Nanobody design against a Pseudomonas propanediol utilization protein

Target, propanediol utilization protein from Pseudomonas: MSNNQTIRVEVTGINRTGTAAKSGKPYCMFEAFVHIPNCPYPQKASFYAESQSQVPQPGMYECDVIADVRDGRLEFNVDPRQGRRMSQQPVPVKASA

Starting nanobody, numbered sequentially along the chain: QVQLVESGGGLVQAGGSLRLSCAASGLTVDDAVVAWFRRAPGKEREFVAAIFMIGDITYYADSVKGRFTISRDHAKNTVSLQMNSLRPEDTAVYYCAARRGVRMILLYSESEYYYWGQGTRVTVSA

Computed backbone of the complex, before any changes:
């Protein structure tokens, strides 16, 4: 059984786009809220995409936590582009039938 | 190997302007993020502004939007904070901070930044 921890990430649809001055290639920073298990409030984060077409659709994603080492430090990251999009939010309705 | 050195702090009257500079050495990657934080007397360090080296994308704390501008000089490898319309509540030690990588950043969290300068003092008198 995998022991991968997952975190829910809400992609908001808010993006900041630009063109890299040296390469002329488009890029995009997209915003999301990360639901960290020990934190009572979602945390606002910025994520990188090479273009707007690589930005995930707005919605809730289940993302694996990925361990990485950067500058000699252990980091834990998520990537909403690799996340599993959760199903459409059902309308919570008490069944009358 | 990464060194950040701030300069440009000083005493200024309210309504005035100052320009802070952060000279970075050892930080040459295109995916770096440089930010300014500040610590007022008796308060915790708080986010002021950030610039992402890719595309010069900028972010600002709400309290400084429209008054402060973060920018960089591509030739000199420096990051500047132009502070206009200064108020006494802007009095603080200002710190330059940096990290490599832009995959995911909790913008306002100081723990996201691995390299820090010594700080430069800004005092805004009434």
């Amino acid at each position: 059984m995998s022991n991968n921890q997952t975190i829910r990430v809400e992609v908001t649809g808010i993006n900041r786009t630009g063109t890299a001055a040296k390469s002329g290639k488009p890029y995009c920073m997209f915003e999301a809220f990360v639901h960290i298990p020990n934190c009572p409030y979602p945390q606002k984060a910025s994520f990188y995409a090479e273009s707007q077409s690589q930005v995930p659709q707005p919605g809730m994603y289940e993302c694996d936590v990925i361990a990485d080492v950067r500058d000699g430090r252990l980091e834990f990251n998520v990537d909403p582009r690799q996340g599993r999009r959760m199903s459409q939010q059902p309308v919570p309705v008490k069944a009358s039938a | 190997q990464v060194q950040l050195v701030e300069s440009g702090g000083g005493l200024v009257q309210a309504g005035g302007s100052l320009r802070l500079s952060c000279a970075a050495s050892g930080l040459t990657v295109d995916d770096a993020v440089v930010a300014w934080f500040r610590r007022a007397p008796g308060k915790e360090r708080e986010f002021v502004a950030a610039i992402f080296m890719i595309g010069d994308i900028t972010y600002y704390a709400d309290s400084v939007k429209g008054r402060f501008t973060i920018s960089r000089d591509h030739a000199k490898n420096t990051v500047s904070l132009q502070m206009n319309s200064l108020r006494p509540e802007d009095t603080a030690v200002y710190y330059c901070a940096a990290r490599r990588g832009v995959r995911m950043i909790l913008l306002y969290s100081e723990s996201e930044y691995y390299y820090w300068g010594q700080g430069t003092r800004v005092t805004v008198s009434a």

All structures and changes in binding were computed predictions, and none was measured.

Candidate 1. The Y114K variant, set against the starting sequence, was predicted to be a weaker binder. The mutation replaced an aromatic ring in CDR3 with a flexible, positively charged side chain. Neither sequence could be placed reliably on the target, so no particular contact explained the loss. Tyr114 stayed.

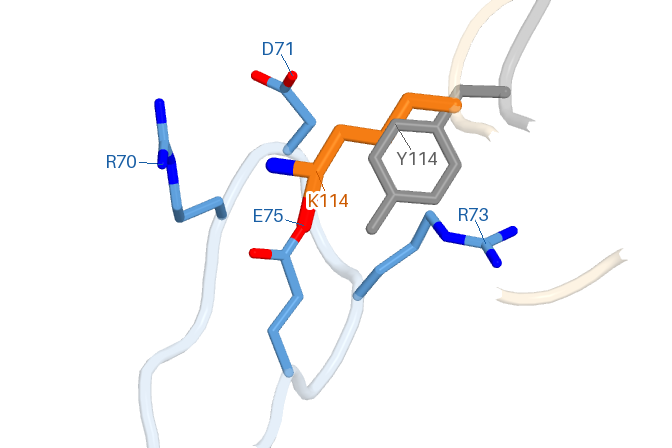
Y114K, with the old side chain in gray, the new one in orange, and target residues Arg70, Asp71, Arg73 and Glu75 in blue. Only one of the repeated predictions is pictured each time, with dashes for its possible hydrogen bonds; only those that persist from model to model count as bonds in the text.

Candidate 2. For L106N, the predicted verdict was an impaired binder. A hydrophobic CDR3 side chain became a polar amide of similar size. Nonpolar character may have mattered here, although there was no dependable pose before or after to confirm it. Leu106 was retained.

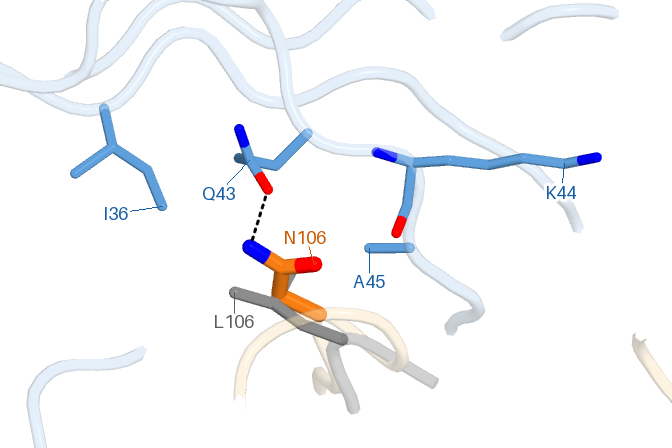
L106N, shown with target residues Ile36, Gln43, Lys44 and Ala45.

Candidate 3. Relative to the parent sequence, F52N made the nanobody a poorer binder in the prediction. CDR2 gave up a large aromatic surface for a small polar group, which is costlier to bury. The binding arrangement remained uncertain, leaving that explanation tentative, and Phe52 stayed.

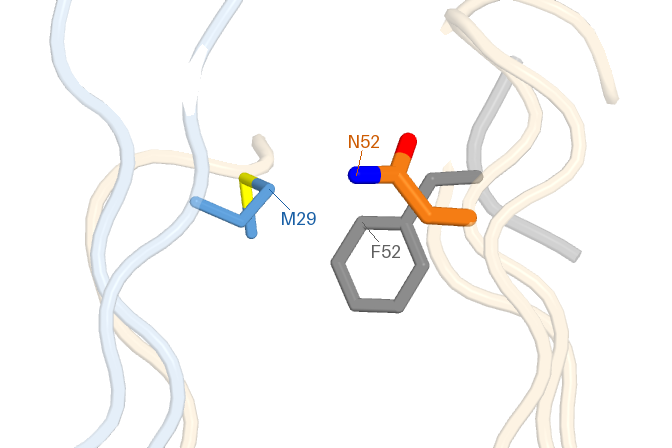
F52N, shown with target residue Met29.

Candidate 4. I105Q rendered the modelled nanobody less sticky toward the target. Glutamine put a longer, polar side chain in place of a branched hydrophobic one in CDR3. With no trustworthy pose for either, the loss could not be traced to a contact. The mutation was dropped.

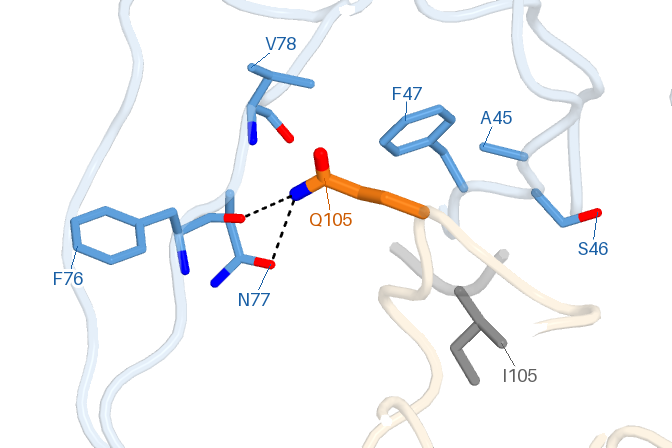
I105Q, shown with target residues Ala45, Ser46, Phe47, Phe76, Asn77 and Val78.

Candidate 5. The Y59L variant was computed to bind more weakly than the parent sequence. Leucine kept this CDR2 position hydrophobic but lacked tyrosine's flat ring and hydroxyl. Either might have mattered, and the still unresolved interface could not distinguish them. Tyr59 stayed.

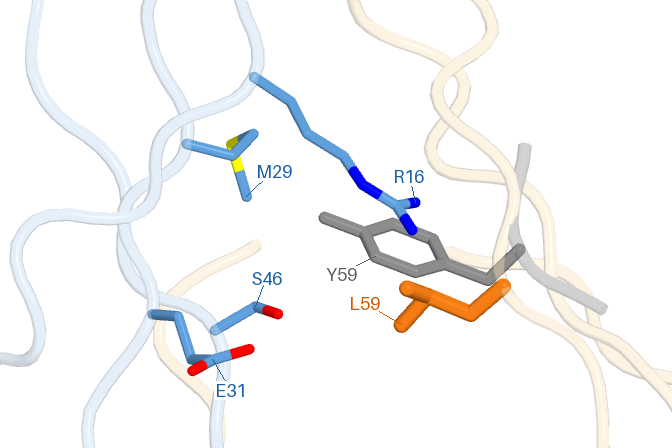
Y59L, shown with target residues Arg16, Met29, Glu31 and Ser46.

Candidate 6. The verdict on I105N was impaired predicted binding, and it was discarded. Again no reliable pose emerged. Asparagine is shorter than glutamine, yet both amides fared worse than isoleucine, suggesting that polarity, more than length, was the difficulty at this CDR3 position.

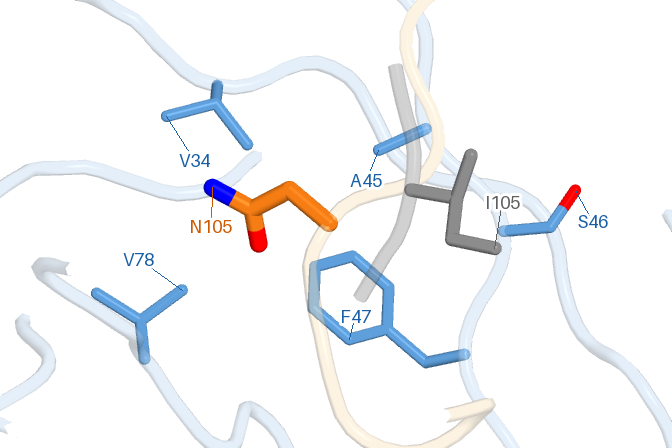
I105N, shown with target residues Val34, Ala45, Ser46, Phe47 and Val78.

Candidate 7. Compared with the parent sequence, Y59I gave a poorer predicted binder. Contacts again could not be assigned. Since neither leucine nor isoleucine could stand in for tyrosine, hydrophobicity alone appeared insufficient at this CDR2 position, and Tyr59 was kept.

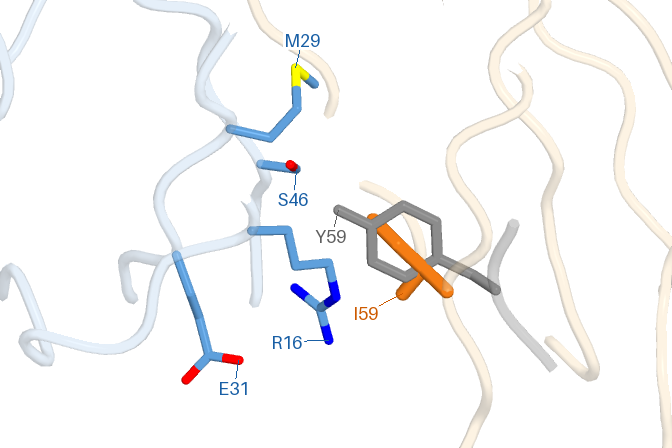
Y59I, shown with target residues Arg16, Met29, Glu31 and Ser46.

Candidate 8. G55L lowered the nanobody's expected stickiness toward the target. Leucine added bulk to CDR2 and restricted a backbone that glycine had left free to turn. Without a settled pose, either effect was only a possible cause. The starting nanobody remained the parent sequence.

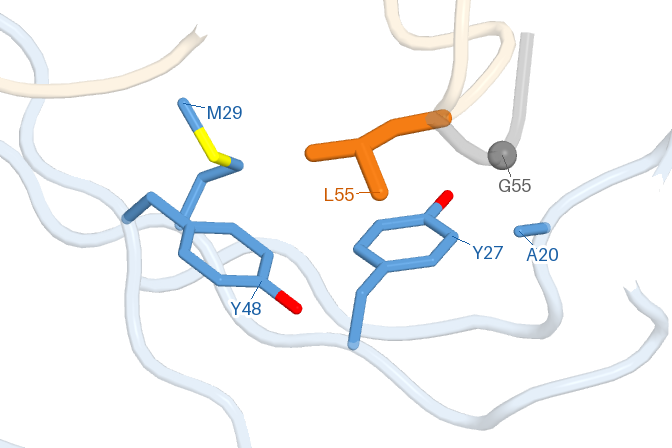
G55L, shown with target residues Ala20, Tyr27, Met29 and Tyr48.

Candidate 9. The V102F variant, set against the parent sequence, was predicted to be a stronger binder. Whereas the valine version had no reliable placement, this one took up a defined pose, with Phe102 in CDR3 resting against target Met29 and Tyr48. The larger hydrophobic side chain plausibly reached these strand residues better, and both methionine and tyrosine make good partners for an aromatic ring. V102F was carried forward.

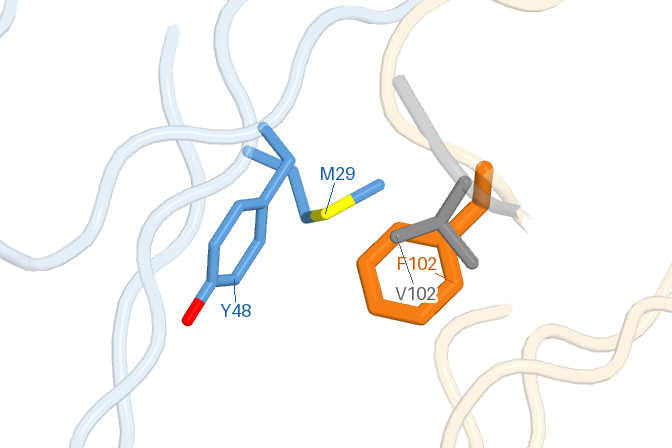
V102F, shown with target residues Met29 and Tyr48.

Candidate 10. For R99G, the computed verdict was an impaired binder. Arg99 in CDR3 had formed a salt bridge with target Glu75, and with glycine there the nanobody could no longer be placed with confidence. Loss of the charge pair was a likely cause, though a more flexible loop may have contributed. Arg99 stayed.

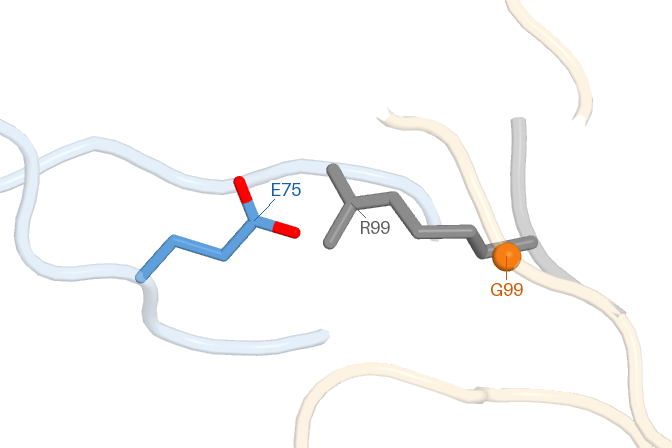
R99G, laid onto the parent sequence's pose and shown with target residue Glu75.

Candidate 11. Relative to the parent sequence, I105V made the nanobody a better predicted binder. Like isoleucine, valine formed a main-chain hydrogen bond to the backbone of target Ser46, while nearby in CDR3, binder Arg103 gained packing against target Tyr48. Valine is also nonpolar and beta-branched, which suits pairing with a strand and sets it apart from the amides tried earlier. Its smaller size may have let the loop settle more comfortably. I105V joined V102F in the parent sequence.

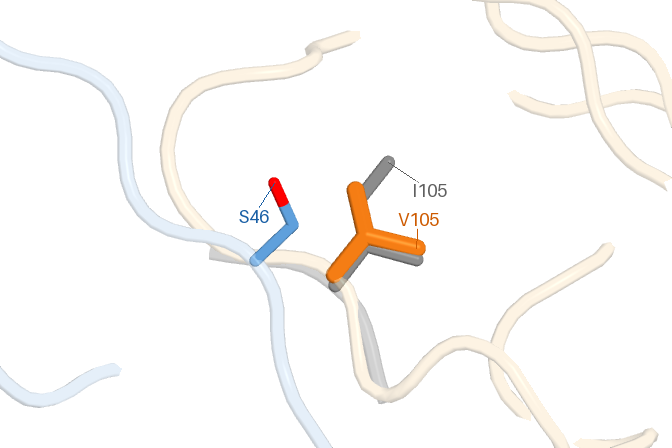
I105V, shown with target residue Ser46.

Candidate 12. F102I rendered the nanobody stickier toward the target in the prediction. Isoleucine kept this CDR3 position against target Tyr48 but gave up the contact with Met29. Elsewhere, binder Arg103 lost its packing against target Tyr48, and binder Ile54 came into contact with target Ala20. These exchanges did not obviously explain a gain. One reading was that isoleucine offered more reach than the original valine while being easier to accommodate than phenylalanine. Ile102 was carried forward with Val105.

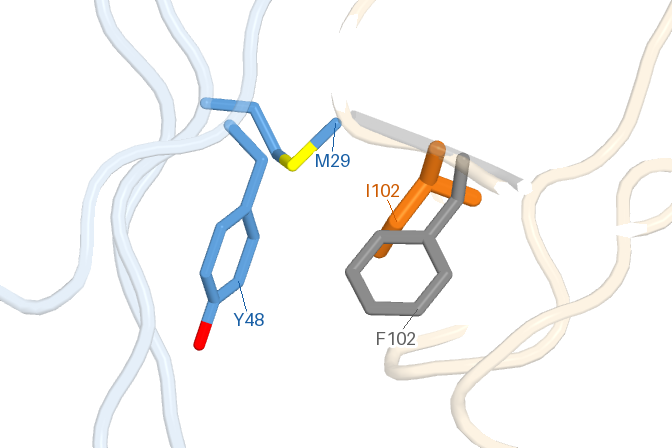
F102I, shown with target residues Met29 and Tyr48.

Candidate 13. The G101P variant was predicted to be a far weaker binder than the parent sequence. Gly101 in CDR3 had only grazed target Arg70, yet proline left the complex without a dependable pose. So light a contact pointed to a conformational cause: the loop probably needed a backbone shape or a clearance that proline's ring ruled out. Gly101 stayed.

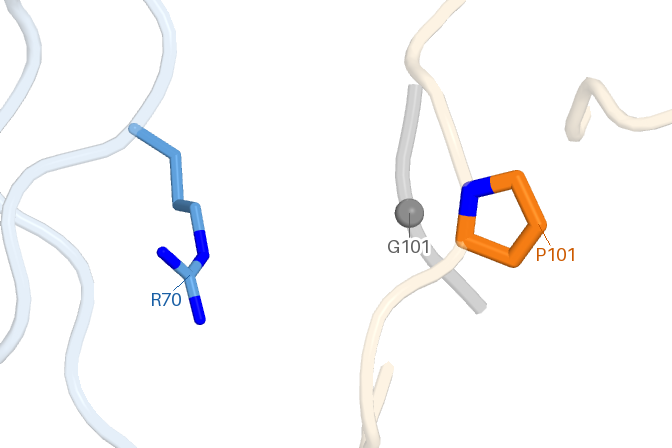
G101P, shown with target residue Arg70.

Candidate 14. For R100Q, the predicted verdict was a roughly equivalent binder. Arg100 in CDR3 had made a salt bridge with Asp71 in a target loop, whereas glutamine merely brushed target Arg70. Binder Tyr115 also lost its hydrogen bond to Asp71, and binder Arg103 came near the like charge of target Arg81. In return, binder Asp30 gained a hydrogen bond to the backbone of target Ala21, and binder Arg99 no longer sat close to the positive Arg70. These effects may have cancelled. The parent sequence kept Arg100.

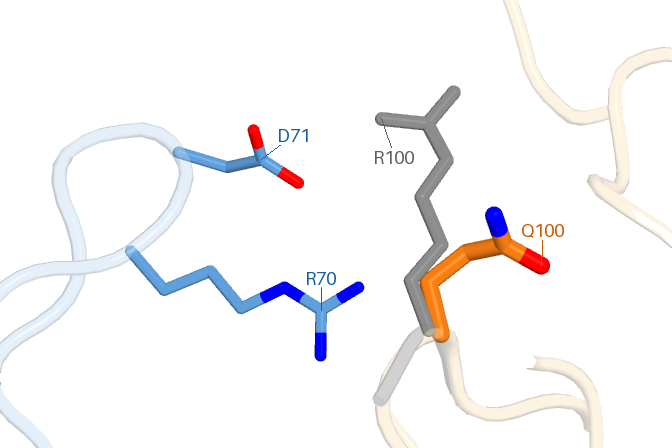
R100Q, shown with target residues Arg70 and Asp71.

Candidate 15. Relative to the parent sequence, I57V left predicted binding about the same. Both side chains lay against target Arg16, Tyr27 and Met29, so isoleucine's extra carbon seemed dispensable at this CDR2 position. Binder Arg103 again approached target Arg81, with no evident net cost. The mutation was not adopted.

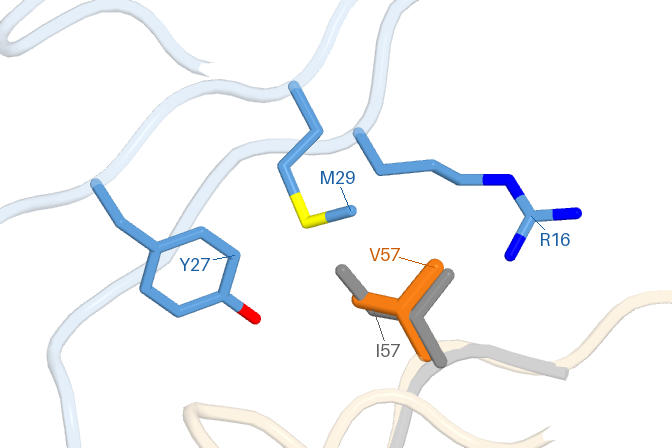
I57V, shown with target residues Arg16, Tyr27 and Met29.

Candidate 16. F52L made the modelled nanobody about as sticky as the parent sequence. Phe52 in CDR2 had touched target Met29 and Ser46, and leucine kept only Met29. The backbone of binder Thr58 lost its hydrogen bond to target Arg16, while binder Asp30 gained one to the backbone of target Ala21. Taken with the poorer result for asparagine in the starting sequence, this suggested that hydrophobic bulk mattered more here than aromaticity. Phe52 stayed.

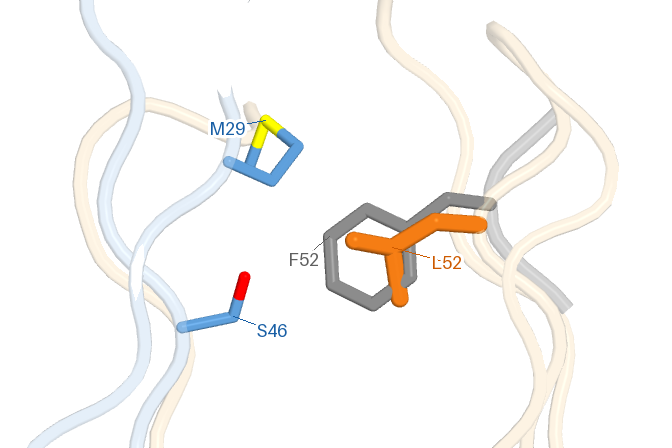
F52L, shown with target residues Met29 and Ser46.

Candidate 17. The Y115P variant, set against the parent sequence, was computed to be a far weaker binder. Tyr115, at the end of CDR3, had hydrogen-bonded to target Asp71, and the proline variant had no reliable pose. R100Q had lost that same bond with little net effect, so removal of the ring or distortion of the backbone probably contributed. Tyr115 was retained.

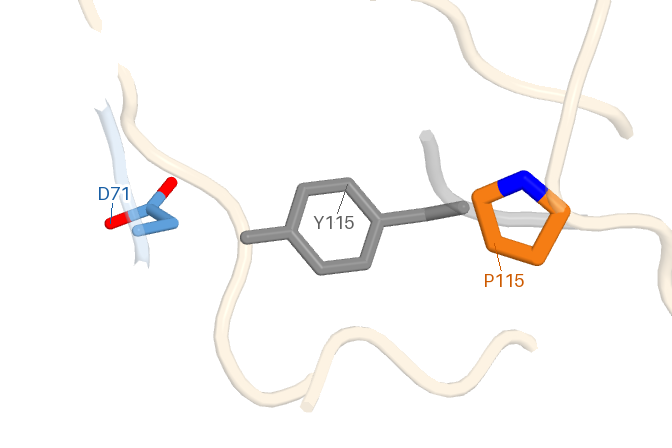
Y115P, shown with target residue Asp71.

The best design overall was candidate 12, which differed from the start by V102I and I105V. It was predicted to bind far better than the starting nanobody, and its interface was modelled with confidence.

Final sequence: QVQLVESGGGLVQAGGSLRLSCAASGLTVDDAVVAWFRRAPGKEREFVAAIFMIGDITYYADSVKGRFTISRDHAKNTVSLQMNSLRPEDTAVYYCAARRGIRMVLLYSESEYYYWGQGTRVTVSA

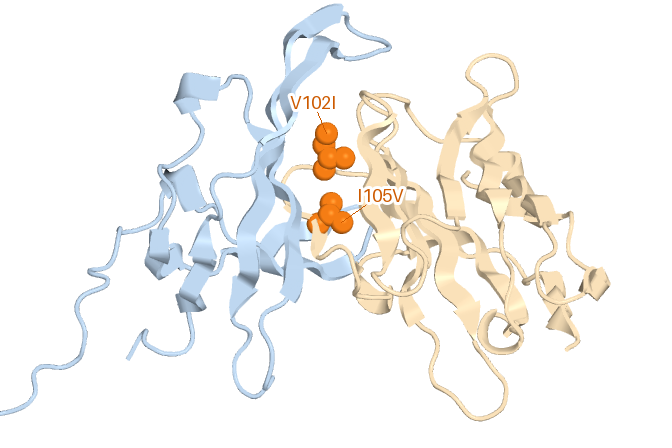
The final complex, with the target in pale blue, the binder in pale orange, and the side chains changed by V102I and I105V as orange spheres.

The predictions favored a CDR3 that ran along a target strand, with binder Arg103, Val105 and Leu107 hydrogen-bonding, backbone to backbone, with target Tyr48, Ser46 and Lys44, respectively. Hydrophobic side chains accompanied this pairing: binder Ile102 lay against target Tyr48, Met104 against target Phe47, Asn77 and Val78, and Leu106 against target Val34. Fit seemed to count for more than bulk, since isoleucine did best of the residues tried at 102 and valine at 105.

Around that strand, the models favored charged and polar partners for the target's acidic residues. Binder Arg99 and Tyr114 engaged target Glu75, while binder Tyr115 and the more replaceable Arg100 engaged target Asp71. In CDR2, they favored Tyr59 against target Arg16 and Glu31, and accepted phenylalanine or leucine at 52 and isoleucine or valine at 57, over target Met29. Binder Val29 and Asp30 met the target loop at Lys22 and Ser23, but their importance went untested.

The predictions disfavored polar amides at binder positions 52, 105 and 106, aliphatic replacements for Tyr59, leucine in place of Gly55, glycine at 99 and lysine at 114. The largest predicted losses came from proline at 101 or 115.